# Fitting a nanobody to a helix and loop of a DUF370 protein

A binding site rich in both alanines and charged residues poses two chemical problems. Alanines offer only shallow nonpolar patches, which a partner must cover closely. Charged groups give up water reluctantly and need well-placed polar partners in return. Our example is a DUF370 domain-containing protein from Bacillota, approached by a 126-residue nanobody through its three complementarity-determining regions (CDRs). Every structure here, and every gain, loss or tie, comes from computation rather than measurement.

Target sequence: MYLHLGGDRLVLLSQVVAIMEAGSSAMRAYAARAEAEGKLDPCRDGQVHAYVVTRDRVYASAISAATLQRRAVLAGRGLLNEG

Starting nanobody: EVQLVESGGGLVQPGGSLRLSCAASGRTSGIGLTAWFRQAPGQEREFVAGITKAVGYSLYADSVRGRFTNSRDNSKNTLYLQMNSLRAEDTAVYYCAAKDKYRGGDPDRAENYDYWGQGTLVTVSS

Computed backbone of the complex, before any changes:
């Protein structure tokens, strides 16, 4: 099962560690560290509203953290229940 | 291919200021981090400051924090380093360097950078 991040970007739901709003200085610093180390997948399609943290990389998304979290719950239910 | 050209070096008294420029050209869309390194005679290249492309966040070595400020002009593909309160120990050749957005490794290590300018000399002397 995949979490859709907007555009043609998606990640395996099993790899997602956290979904965070992009508003705080701490999260911005975290994303910047990932970028400096070559571990950031940048957002091409507008203002960043959320970061999806996985084991290996950080993904910037123009979709809010609340919406992405809701998508993750629905995708998980689809995997466990029905589509 | 990315080309980097530094300018703005010169001779300045202690306590003075200089502004360095790094103009980038070529295929810059793949760059994730642009940074300044410096090298004093007999020393290895030392990370000074950098700015990330997507997040736009500045990183500074402890030795320059509060005295040096990164900035950039995306319309000109140019990185600036404003150097204030200069000290004799800031004397060095200053290099602009750039790192591919997916290149791994610590940003403060010169071996992790893909592109380098030829350098501009800064001399801080009485």
């Amino acid at each position: 099962m995949y979490l859709h991040l907007g555009g043609d970007r998606l990640v395996l739901l099993s790899q997602v560690v956290a979904i965070m709003e992009a508003g705080s200085s701490a999260m911005r610093a975290y994303a910047a560290r990932a970028e400096a180390e070559g571990k950031l997948d940048p957002c091409r399609d507008g203002q960043v509203h959320a970061y999806v943290v996985t084991r290996d990389r950080v993904y910037a998304s123009a979709i809010s953290a609340a919406t992405l979290q809701r998508r993750a719950v629905l995708a998980g239910r689809g995997l466990l229940n029905e589509g | 291919e990315v080309q980097l050209v530094e300018s703005g070096g010169g001779l300045v008294q202690p306590g003075g200021s200089l502004r360095l420029s790094c103009a980038a050209s070529g295929r810059t869309s793949g760059i994730g981090l642009t940074a300044w390194f410096r090298q004093a005679p007999g020393q290895e290249r030392e990370f000074v400051a950098g700015i990330t492309k997507a997040v736009g966040y500045s990183l500074y070595a402890d030795s320059v924090r509060g005295r040096f400020t990164n900035s950039r002009d995306n319309s000109k593909n140019t990185l600036y380093l404003q150097m204030n309160s200069l000290r004799a120990e800031d004397t060095a050749v200053y290099y602009c360097a750039a790192k591919d957005k997916y290149r791994g490794g610590d940003p403060d290590r010169a071996e992790n950078y893909d592109y380098w300018g030829q350098g501009t000399l800064v001399t801080v002397s009485s």

Numbering runs sequentially along each chain and follows no antibody scheme. At the outset, the binder's CDR2 lies along the target helix from Arg28 to Ala36, while CDR3 reaches the helix end and the loop beyond. Each mutant is compared with the parent sequence, meaning the best design so far. Replacements are always in the binder.

## Asparagine in place of Thr52, tyrosine in place of Pro107

This mutant ranks far lower than the parent sequence. In the parent, Thr52 of CDR2 hydrogen-bonds to target Glu35 and packs against Glu35 and Ala36, while Pro107 of CDR3 also rests on Ala36. The mutant yields no reliable binding geometry. Both replacements may disturb the fit around Ala36, but their effects cannot be separated.

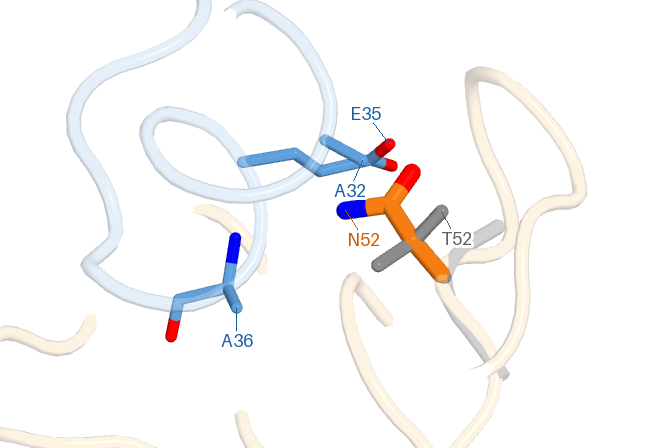
Asparagine in place of Thr52, overlaid on the parent's pose near target Ala32, Glu35 and Ala36, with the old side chain gray, the new one orange and target residues blue. Only one of the repeated predictions is pictured each time, with dashes for its possible hydrogen bonds; some don't hold up in repeat predictions, and the text doesn't count them.

## Methionine in place of Tyr102

The mutant ranks about level with the parent sequence, which is retained. Tyr102 in CDR3 hydrogen-bonds to target Asp41 and packs against Arg57. Methionine has no hydroxyl and only grazes Gly38 and Arg57. The tyrosine's contacts therefore seem to contribute little net benefit.

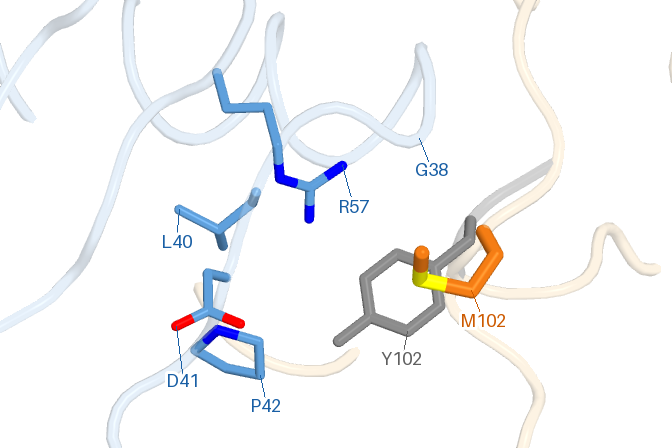
Methionine in place of Tyr102, beside target Gly38, Leu40, Asp41, Pro42 and Arg57.

## Glutamine in place of Leu59

This replacement is inferior by the score. Leu59 in CDR2 brushes target Arg33 and Ala36, whereas the more polar glutamine makes no persistent contact. Binder Tyr102 also loses its hydrogen bond to Asp41, though the methionine mutant suggests that bond is dispensable. Leucine may help position the neighboring binder residues.

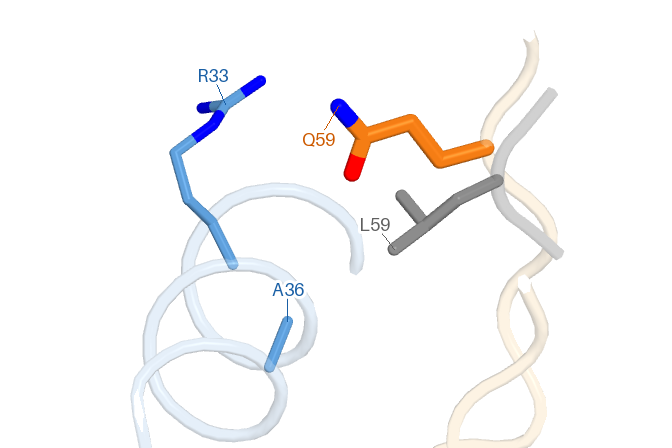
Glutamine in place of Leu59, near target Arg33 and Ala36.

## Lysine in place of Gly32

The mutant underperforms badly in silico. Gly32 in CDR1 makes only glancing contact with target Glu35. Although lysine could in principle pair with that carboxylate, no dependable pose emerges. The position may lack room for a side chain, or need a backbone conformation that favors glycine.

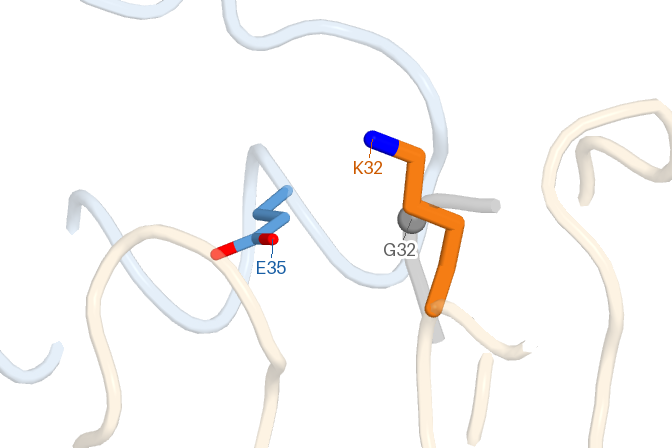
Lysine in place of Gly32, near target Glu35.

## Arginine in place of Val55

Arginine is expected to reduce affinity sharply. Val55 in CDR2 packs against target Arg28, Ala31 and Ala32, and its backbone hydrogen-bonds to Arg28 and Glu35. The mutant cannot be placed with confidence. A compact nonpolar group plausibly suits this alanine patch better than a long, charged one.

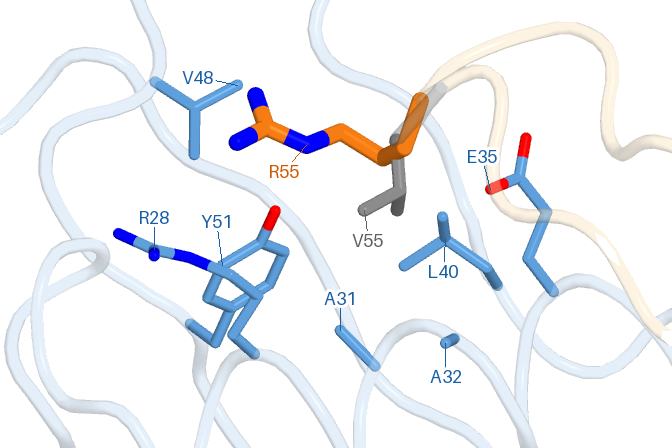
Arginine in place of Val55, among target Arg28, Ala31, Ala32, Glu35, Leu40, Val48 and Tyr51.

## Valine in place of Leu33, arginine in place of Lys53

This mutant ranks higher and becomes the parent sequence. Valine in CDR1 packs on target Ala36 as leucine did, and arginine in CDR2 keeps lysine's backbone hydrogen bond to Glu35. Elsewhere, binder Tyr57 stops packing against Arg28. Both replacements preserve chemical character, but the contacts do not explain the gain, and neither can be credited alone.

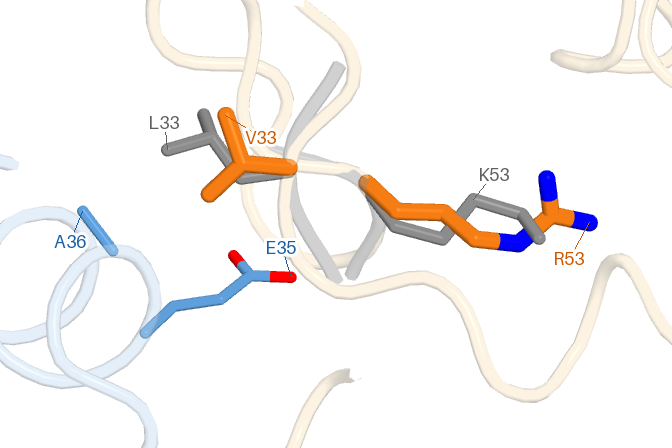
Valine in place of Leu33 and arginine in place of Lys53, beside target Glu35 and Ala36.

## Tryptophan in place of Arg53, leucine in place of Ala54

The pair is greatly inferior by the score. Both CDR2 positions keep their backbone hydrogen bonds to target Glu35, and leucine adds packing against Glu35 and Pro42. These contacts leave the decline unexplained. Losing a positive charge or crowding the glutamate could each carry a cost.

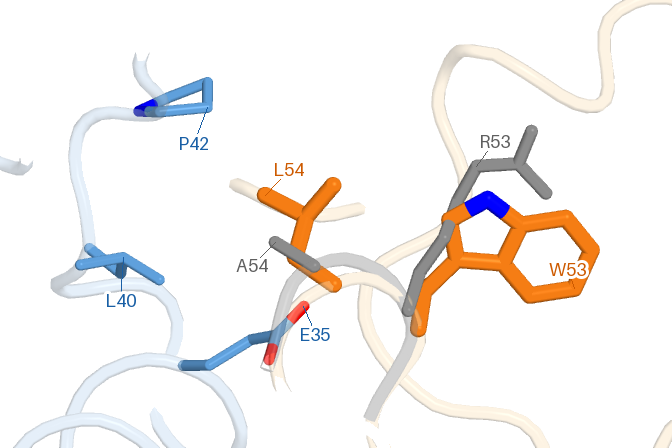
Tryptophan in place of Arg53 and leucine in place of Ala54, near target Glu35, Leu40 and Pro42.

## Leucine in place of Ala54, aspartate in place of Tyr57

Together these replacements are expected to reduce affinity greatly. Leucine again keeps the backbone bond to target Glu35 and adds packing on Glu35 and Pro42. Tyr57 in CDR2 covers Ala29 and Ala32; aspartate retains only Ala32 but forms a salt bridge with Arg28. An exposed ion pair may poorly repay the lost aromatic surface. Leu54, common to this mutant and the previous one, is also suspect, though never tested alone.

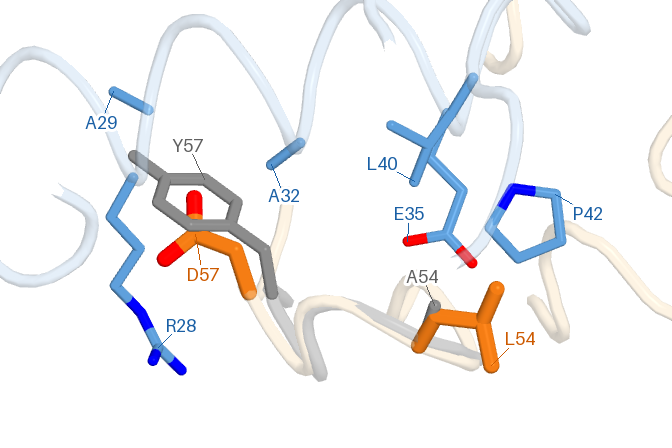
Leucine in place of Ala54 and aspartate in place of Tyr57, with target Arg28, Ala29, Ala32, Glu35, Leu40 and Pro42.

## Phenylalanine in place of Thr52, threonine in place of Val55

The mutant ranks far below the parent sequence and has no trustworthy pose. Phenylalanine lacks the hydroxyl with which Thr52 can bond to target Glu35. Threonine keeps the shape of Val55 but brings a polar group to the Ala31 and Ala32 patch. Either change could be responsible.

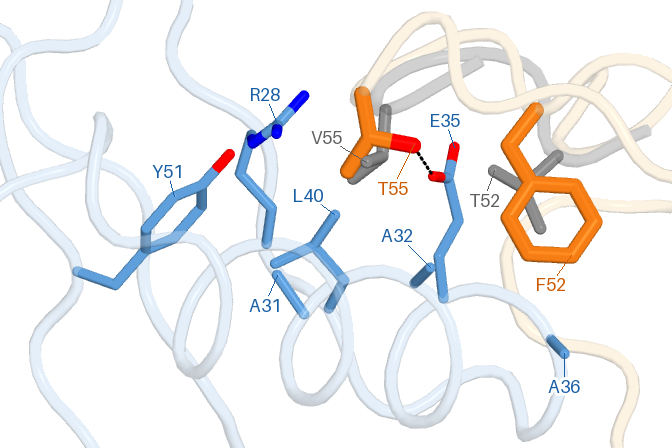
Phenylalanine in place of Thr52 and threonine in place of Val55, with target Arg28, Ala31, Ala32, Glu35, Ala36, Leu40 and Tyr51.

## Proline in place of Val33 and of Lys101

In silico, the double proline mutant underperforms by a wide margin. In the parent, Val33 packs on target Ala36, and Lys101 of CDR3 lightly touches Glu35, Gly38 and Pro42. The mutant's placement is uncertain. Proline restricts backbone angles and removes an amide hydrogen, so it may distort either loop.

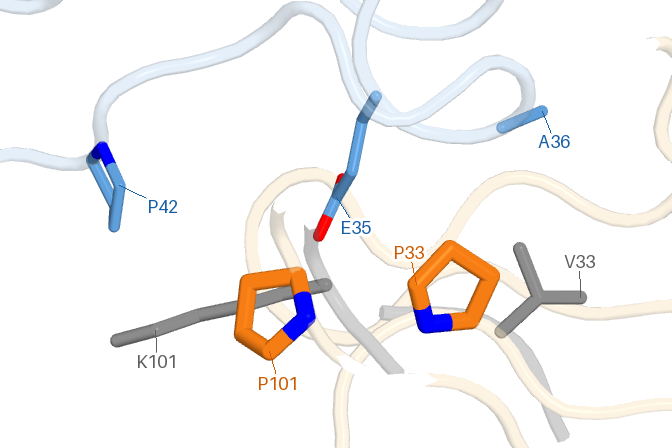
Prolines in place of Val33 and Lys101, near target Glu35, Ala36 and Pro42.

## Tyrosine in place of Thr52

This single replacement ranks far lower, with no reliable complex to inspect. Tyrosine has a hydroxyl, but carries it much farther from the backbone than threonine does. Thr52's fit against target Glu35 and Ala36 thus appears to depend on geometry as well as hydrogen-bonding ability.

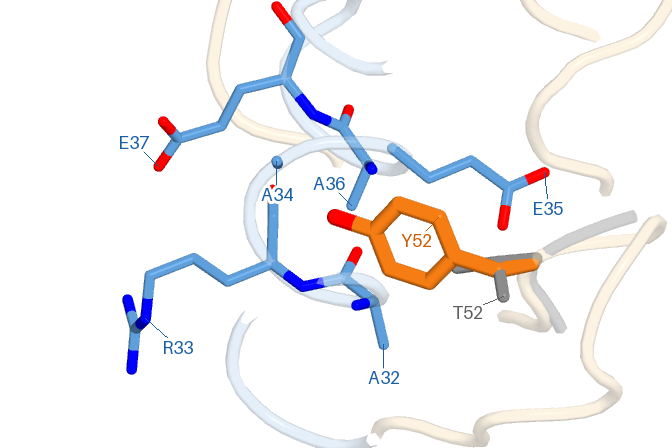
Tyrosine in place of Thr52, overlaid on the parent's pose beside target residues Ala32 through Glu37.

## Tryptophan in place of Thr52

A large reduction in affinity is expected, and the pose is again unresolved. The indole is probably too bulky for the space where threonine meets target Glu35 and Ala36. Size may not be the whole story, since the asparagine mutant also fares poorly, albeit with a second replacement.

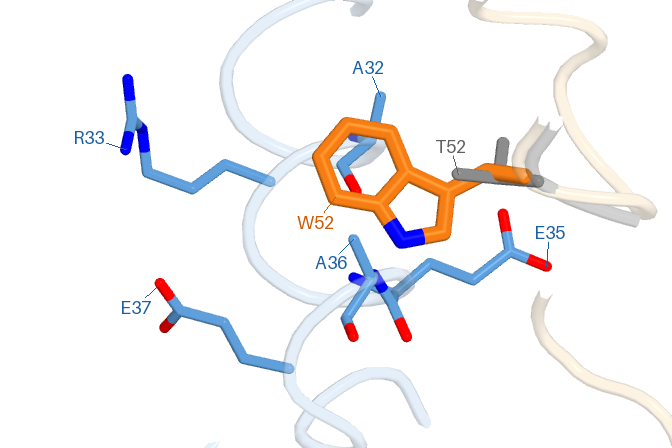
Tryptophan in place of Thr52, overlaid on the parent's pose near target Ala32, Arg33, Glu35, Ala36 and Glu37.

## Asparagine in place of Val55, arginine in place of Gly56

By the score, this mutant is far inferior, and it lacks a credible pose. Both parent residues hydrogen-bond through their backbones to target Arg28, with valine also bonding to Glu35 and covering the alanine patch. Asparagine makes that cover polar, while arginine adds bulk and a like charge near Arg28. Either could unsettle CDR2.

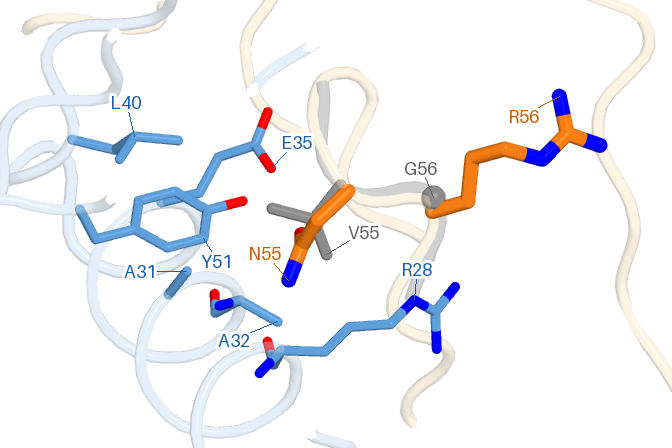
Asparagine in place of Val55 and arginine in place of Gly56, overlaid on the parent's pose near target Arg28, Ala31, Ala32, Glu35, Leu40 and Tyr51.

## Arginine in place of Gly104

The mutant outperforms the parent sequence in silico and succeeds it. Gly104 in CDR3 only skims target Glu37. Arginine packs along Gly38 and Lys39, hydrogen-bonds to the backbones of Gly38 and Asp56, and forms a salt bridge with Asp56. Binder Gly105 also gains a backbone-to-backbone hydrogen bond with Glu37. Arginine's reach and multiple donors suit these loops, apparently outweighing the nearby positive charge of target Arg57.

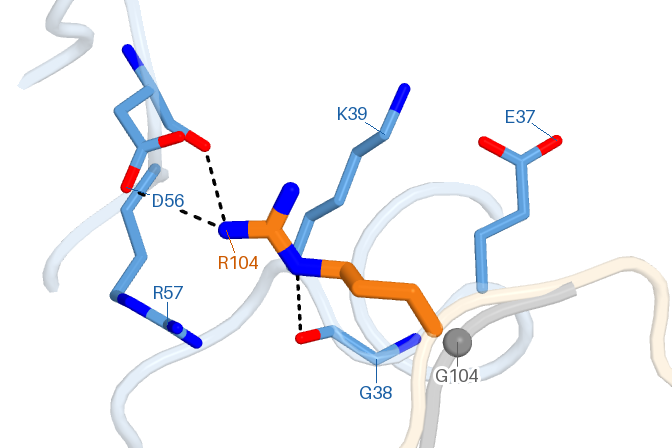
Arginine in place of Gly104, with target Glu37, Gly38, Lys39, Asp56 and Arg57.

## Aspartate in place of Val55, serine in place of Arg103

This combination ranks much lower and gives no convincing pose. Arg103 in CDR3 has only slight contact with target Glu37 and Gly38, whereas Val55 sits firmly against the helix. Placing a carboxylate over alanines and near Glu35 is plausibly costly, but serine's share is unknown.

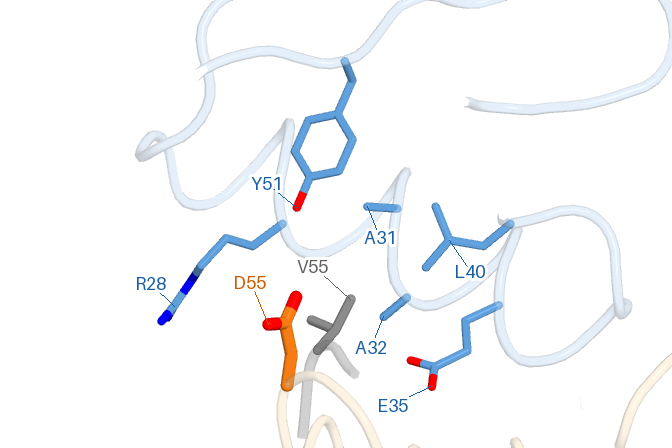
Aspartate in place of Val55, among target Arg28, Ala31, Ala32, Glu35, Leu40 and Tyr51.

## Tyrosine in place of Thr52, with Arg104 present

Tyrosine again underperforms severely in silico, leaving the pose undetermined. The added CDR3 contacts evidently cannot make up for altering threonine's fit against target Glu35 and Ala36.

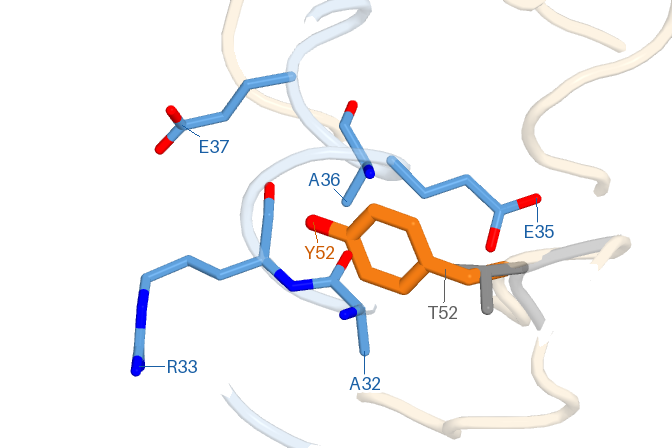
Tyrosine in place of Thr52, overlaid on the parent's pose beside target Ala32, Arg33, Glu35, Ala36 and Glu37.

## The resulting design

The best design carries valine in place of Leu33, arginine in place of Lys53 and arginine in place of Gly104. It ranks far higher than the starting nanobody, and its interface is predicted with moderate confidence.

Final nanobody: EVQLVESGGGLVQPGGSLRLSCAASGRTSGIGVTAWFRQAPGQEREFVAGITRAVGYSLYADSVRGRFTNSRDNSKNTLYLQMNSLRAEDTAVYYCAAKDKYRRGDPDRAENYDYWGQGTLVTVSS

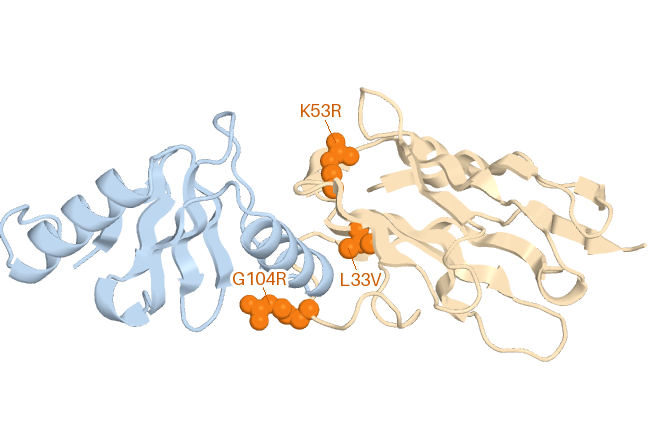
The whole final complex, with the target pale blue, the binder pale orange and side chains that differ from the start as orange spheres.

## What the target asks of a binder

Along the helix, the predictions favor a close fit by small side chains. Binder Thr52 supplies a short hydroxyl-bearing group for target Glu35, and Val55 a compact nonpolar cover for Ala31 and Ala32. The backbone of binder residues 53 to 56 bonds to Glu35 and Arg28, while Val33, Tyr57 and Pro107 cover further alanine surface.

Beyond the helix, they favor a long, positive hydrogen-bond donor at binder position 104, reaching target Gly38 and Asp56. Position 102 is more permissive, accepting tyrosine or methionine.

They disfavor tyrosine or tryptophan at binder position 52, arginine at 55, lysine at 32 and glutamine at 59. Paired replacements also counsel caution, less conclusively, about other polar groups at 55, bulk at 54 and prolines at 33 or 101. An added contact, even a salt bridge, does not by itself ensure higher predicted affinity.